# Fitting a minibinder to a helical antitoxin surface

This site mixes greasy helical side chains with glutamines and many acidic residues, so a binder has to cover hydrocarbon without stranding polar groups away from water. The target is a ribbon-helix-helix domain antitoxin from Ligilactobacillus salivarius, and the binder has 84 residues.

Target sequence: MKRVEIKMQINIKNIPEEILSALKLQAKESKAANFSQYIIEIFRSAIVNNGLSIYDSELANLAVEIKKQQAKVTQFLTEENIDNLRIMEELKIVQDLVEGWIEFDTISEVMAEGEQGNEKE

Starting binder: SSPEERRRARLRENYRDMSAVLERLIRYVERRGAGNPRAEDLLREIDAIRERLDAAGERADPEGLARAYIELVRLAREVLEILQ

The two are predicted to dock like this:
Amino acid sequence: MKRVEIKMQINIKNIPEEILSALKLQAKESKAANFSQYIIEIFRSAIVNNGLSIYDSELANLAVEIKKQQAKVTQFLTEENIDNLRIMEELKIVQDLVEGWIEFDTISEVMAEGEQGNEKE
Amino acid sequence: SSPEERRRARLRENYRDMSAVLERLIRYVERRGAGNPRAEDLLREIDAIRERLDAAGERADPEGLARAYIELVRLAREVLEILQ
């Protein structure tokens, strides 16, 4: 049986008005019950992201590298005149999988801020 | 340089690049999977893919390299589903 949880408070002073206004707007658009709960969710996310943001970047970079490798493998099979329809069909399915993986991963804003539009091919 | 030498150079480059991807995946699983029993299963699967990749590289087998690549991508997706 869990004992009564002690809730603590913090005071943050000198928050720039621009930041506080943006946070309040974001809290209204969120699913949080009130502003304080929205701030707690930001804190919780920051704690998780200190450990997760690095591996999410590694996954994104890995997916990009895998896409790059697919282009090399496909070109190599074509240049060697390997007529294996089964392998080529599997590579197409894998290409779609990797594209879906990259799209899922870029729901985070980490990779969306690039300049127009030098996709790796 | 003969056509065979150029072919082997491309195979070696593809093999080297795929091996680098496997090493990055191993490091990711080791860091993310510390204390997760599923990580041992993933590392064993990665090792099995490495063995097939090494065999295809040694044989200069482009179809074997392509199959190992397909397995690598499917495993990387599985890693993302299990450890993310």

All structures here are computed, and every effect on binding is predicted, not measured. Each round is compared with the parent sequence, the best design so far. Residues belong to the binder unless labelled as the target's.

## Along the first and third helices

Round 1 tries R32->K in helix 1. The starting design cannot be placed reliably on the target, so its residues have no assignable contacts. The replacement is predicted to be neutral and is dropped. Lysine keeps the positive charge, and the placement stays uncertain.

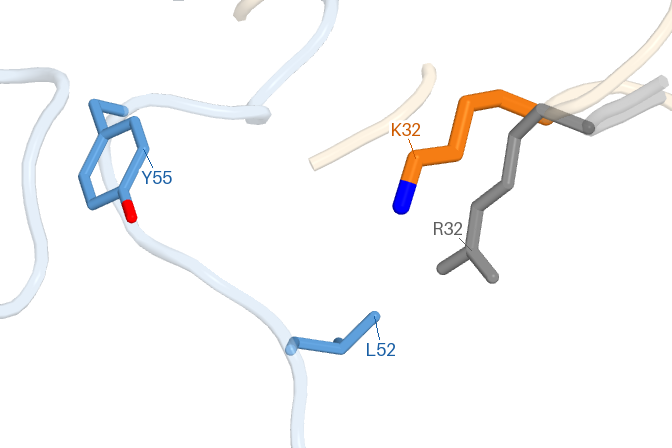
R32->K with target L52 and Y55, showing the old side chain in gray, the new one in orange and target residues in blue. Here and below, any dashes link polar atoms that lie close in one sampled model; a bond that most other predictions lack is treated as absent in the text.

Round 2 pairs I70->L in helix 3 with Q84->F at the C terminus. It ranks worse. One replacement shifts a branch point and the other trades an amide for a ring, but there are no dependable contacts to explain the loss.

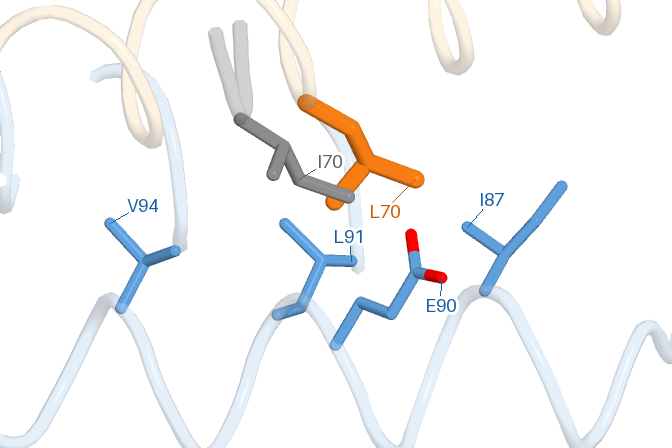
I70->L with target I87, E90, L91 and V94.

Round 3 combines N14->E in helix 1 with A76->G in helix 3. The pair comes out behind in the prediction, still without a settled binding mode. Glycine may loosen the helix, or the added acid may suit this acidic target poorly.

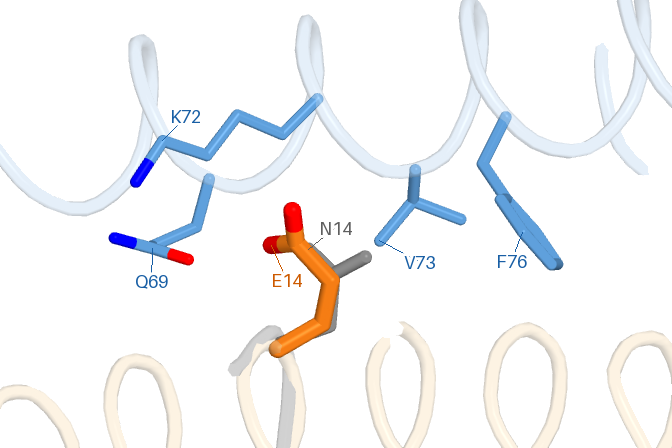
N14->E with target Q69, K72, V73 and F76.

Round 4 lengthens an acid in helix 1 with D17->E. The ranking hardly moves, and the starting design stays. The extra methylene leaves the docking unresolved.

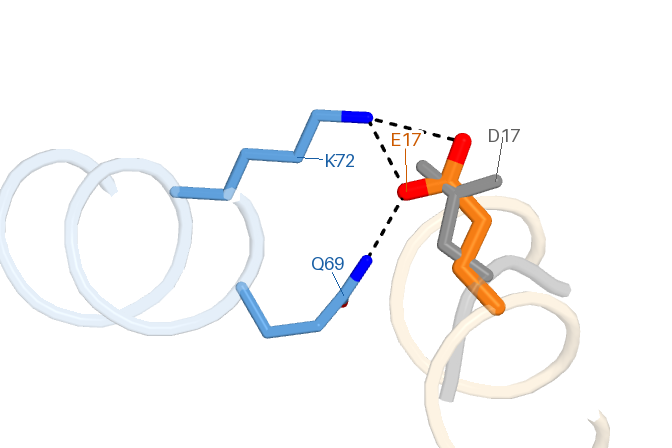
D17->E with target Q69 and K72.

Round 5 introduces N14->H and A76->Y. The design ranks far better and becomes the parent sequence, now with a defined placement. H14 rests against target K72 and F76. Y76 lies among target L59, A63, I66 and W101 and hydrogen-bonds to the backbone of target L59. Tyrosine plausibly fills a hydrophobic hollow that alanine cannot while satisfying its own hydroxyl, although this round does not separate the two replacements.

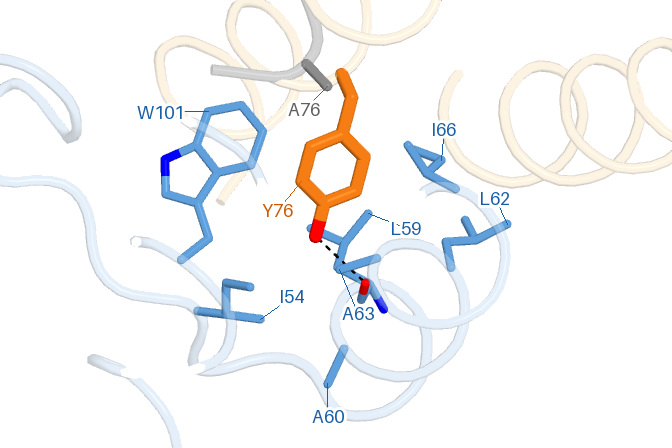
A76->Y with target L59, A63, I66, W101 and their neighbours.

## The helix 1 face and nearby helix 3 positions

Round 6 tests H14->L, at the contact with target K72 and F76, together with V73->I, where valine touches target V94, V98 and W101. Together they are predicted to be deleterious. Both positions keep their partners, I73 adds target I66, and E13 and D17 gain polar contacts. However, Y69 loses its hydrogen bond to target Q70 and its contact with target V94, so a shift in packing may outweigh the gains.

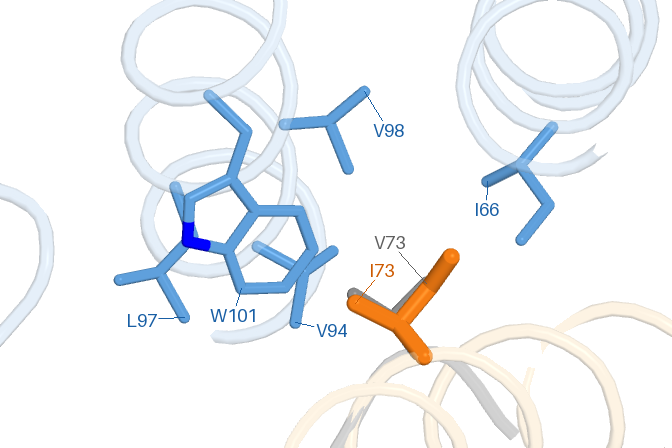
V73->I with target I66, V94, V98 and W101.

Round 7 makes D17->H and E81->N. D17 forms a salt bridge with target K72, and E81 leans on target L52. The variant ranks about level and is not kept. H17 hydrogen-bonds to the same lysine, N81 has no lasting partner, R77 reaches target L97, and Q84 loses a hydrogen bond to the backbone of target D56. Neither acid appears essential.

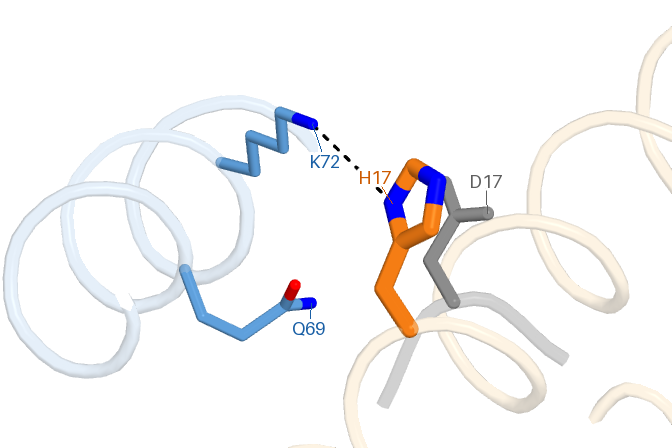
D17->H with target Q69 and K72.

Round 8 brings R10->K and Y28->R. R10 touches target F76 and pairs with target E79, while Y28 hydrogen-bonds to target D56 and covers target E58 and L59. The design comes out far behind in the prediction. K10 retains its partners and R28 forms a salt bridge with target D56, but R31 loses its bridge to target E58, and L80 and E81 leave target L52. A flexible, charged chain may be a poor substitute for the ring, though K10 could share the blame.

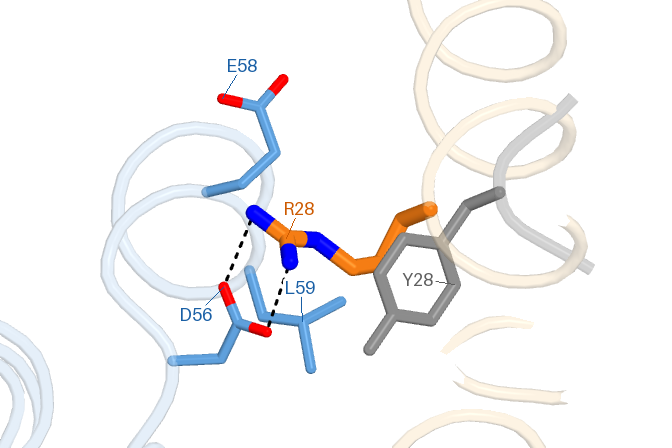
Y28->R with target D56, E58 and L59.

## The start of helix 3 and the middle of helix 1

Round 9 tries P62->V, where proline touches target E80. This is predicted to stabilize the complex and is carried forward. V62 keeps that contact and adds target F76, L77 and I82, while M18, V21 and L80 gain packing elsewhere. The branched side chain probably reaches a hydrophobic patch that the proline ring leaves uncovered.

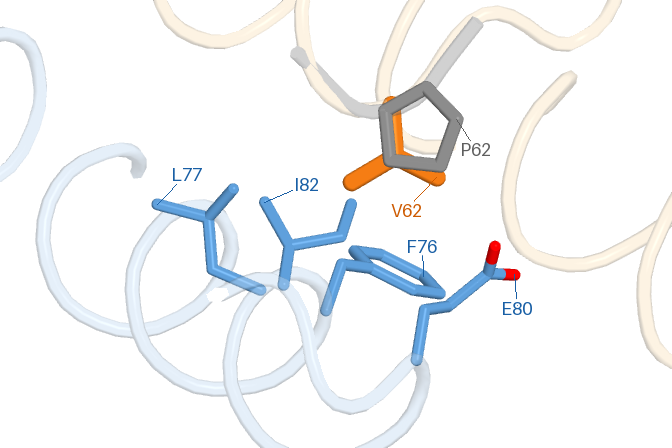
P62->V with target F76, L77, E80 and I82.

Round 10 combines M18->Q and R24->K, whose original side chains meet target Q69 and L62, respectively. It ranks worse. Both contacts survive, and K24 adds a salt bridge to target E65, so the contacts offer no clear explanation. Perhaps a polar amide fits position 18 less well than methionine.

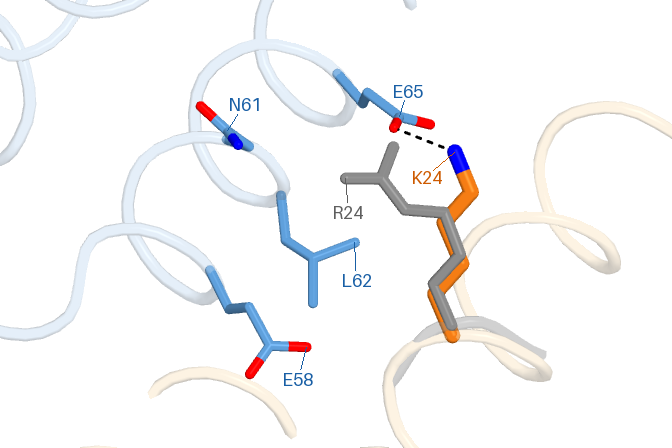
R24->K with target E58, N61, L62 and E65.

Round 11 makes L25->F and I70->L. L25 only grazes target L59 and L62, whereas I70 sits against target E90, L91 and V94. The pair is predicted to be strongly deleterious. F25 engages target L62 and I66, but L70 loses target L91, and V62 separates from target F76, L77 and E80. Added bulk or altered branching may tilt the binder off that patch.

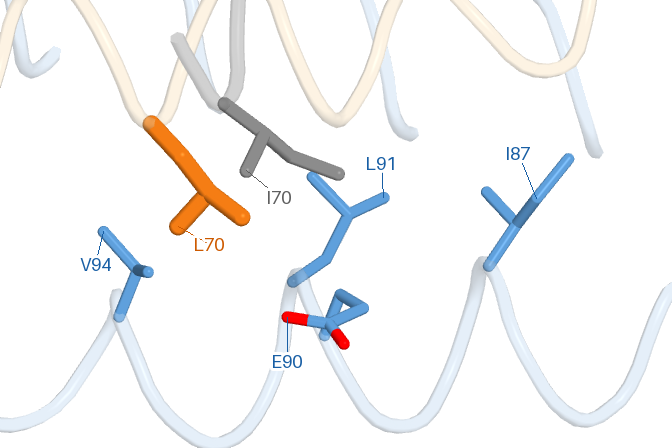
I70->L with target I87, E90, L91 and V94.

Round 12 tests A66->Q and I70->W, replacing an alanine against target L77 and the isoleucine against target E90, L91 and V94. The design ranks far worse and can no longer be placed with confidence. Both side chains grow, so crowding is a likely cause, though either could be responsible.

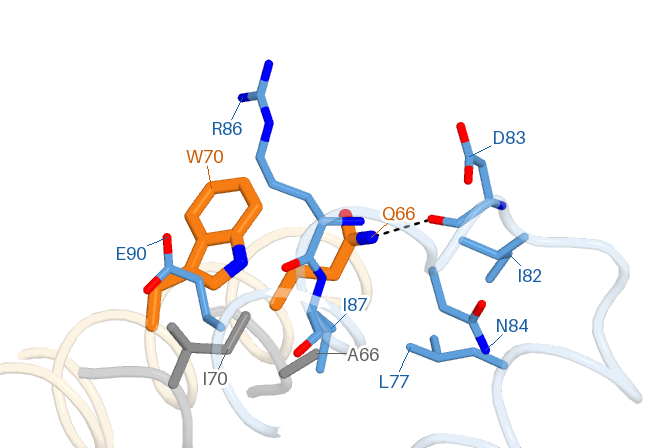
A66->Q and I70->W with target L77, I82, I87, E90 and their neighbours.

## Helix 3 and the polar flank of helix 1

Round 13 tries L80->M at a leucine surrounded by target L52, I54, L59 and W101. The prediction is essentially unchanged, and leucine stays. Methionine retains only target W101, so the thinner contacts do not explain the tie. The position may simply tolerate another hydrophobic chain of similar size.

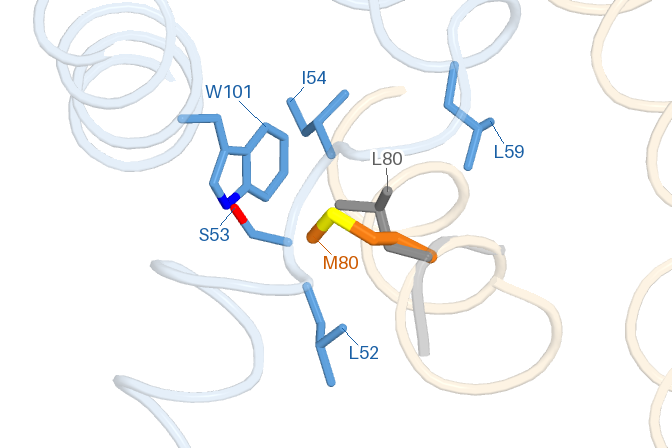
L80->M with target L52, I54, L59 and W101.

Round 14 makes R24->K alone, at the arginine lying on target L62. It is predicted to be neutral and is not adopted. Lysine keeps that contact and again pairs with target E65, perhaps gaining little because water competes for the charges. This points to M18->Q, alone or in combination, as the liability in round 10.

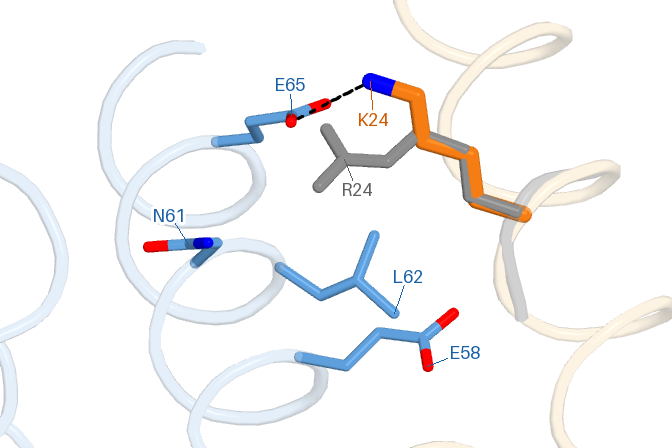
R24->K with target E58, N61, L62 and E65.

Round 15 introduces R67->P and L72->A. R67 touches target I87, while L72 has no persistent target partner. The replacements are predicted to destabilize the complex greatly. Neither new residue holds a target contact, D17 loses its salt bridge, and V62 leaves target F76 and L77. Proline may distort helix 3, and alanine may leave a gap in the binder's own core.

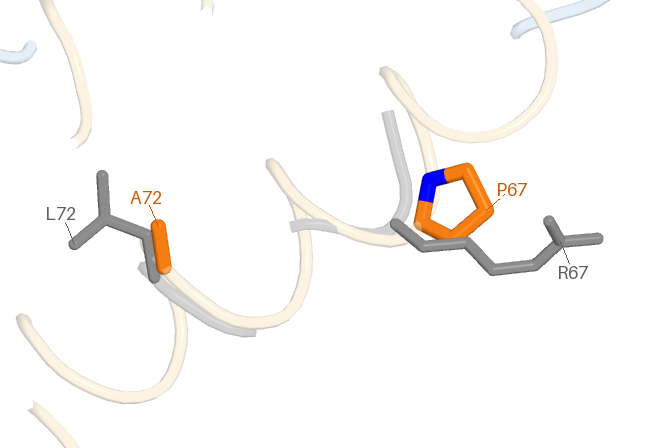
R67->P and L72->A, with the old binder laid onto the new pose and no target residue close enough to draw.

Round 16 tests H14->S. In the parent sequence, histidine hydrogen-bonds to target Q69 and rests on target K72 and F76. The two designs rank about equally, and H14 remains. Serine merely brushes those residues, while L65 and Y69 gain packing and V21 and L80 lose some. The histidine ring seems dispensable, which suggests, without proving, that Y76 drives the gain in round 5.

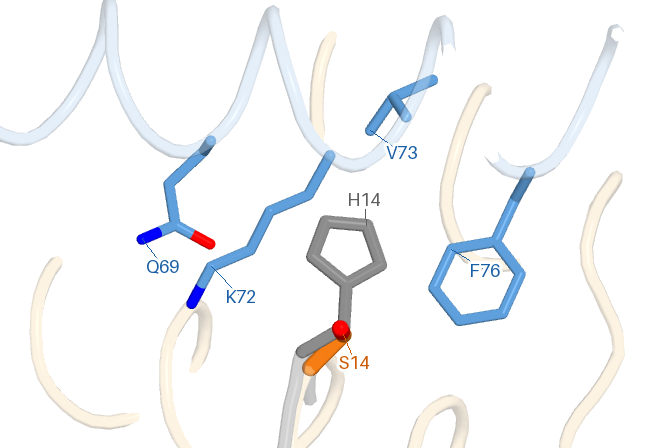
H14->S with target Q69, K72, V73 and F76.

## The whole interface

The best design carries N14->H, P62->V and A76->Y. It ranks far better than the start and has a confidently predicted interface.

Final sequence: SSPEERRRARLREHYRDMSAVLERLIRYVERRGAGNPRAEDLLREIDAIRERLDAAGERADVEGLARAYIELVRLYREVLEILQ

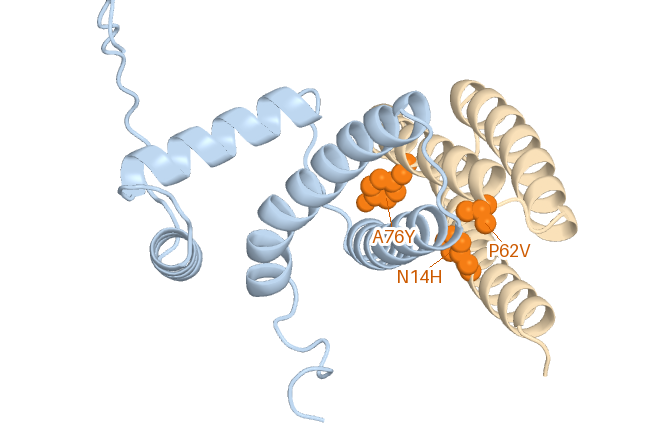
The final complex, with the target in pale blue, the binder in pale orange and side chains that differ from the start as orange spheres.

The predictions favor a hydrophobic stripe along helix 3. The clearest single preference is valine over proline at 62, facing target F76, L77 and I82. Position 76 appears to want a large aromatic that reaches target I66 and W101 and hydrogen-bonds to the target backbone. Between them lie a small A66, an aromatic Y69 and the branched I70 and V73, while position 80 accepts leucine or methionine.

On helix 1, the favored design keeps M18 and Y28, with arginines at 7, 10, 31 and 32 meeting the target's acids. Positions 14, 17 and 24 tolerate some other polar residues. The predictions argue against enlarging 66 and 70 together and, on evidence from paired replacements, against leucine at 70, arginine at 28, glutamine at 18, and proline or glycine inside helix 3. An extra salt bridge is not enough by itself to improve the predicted binding.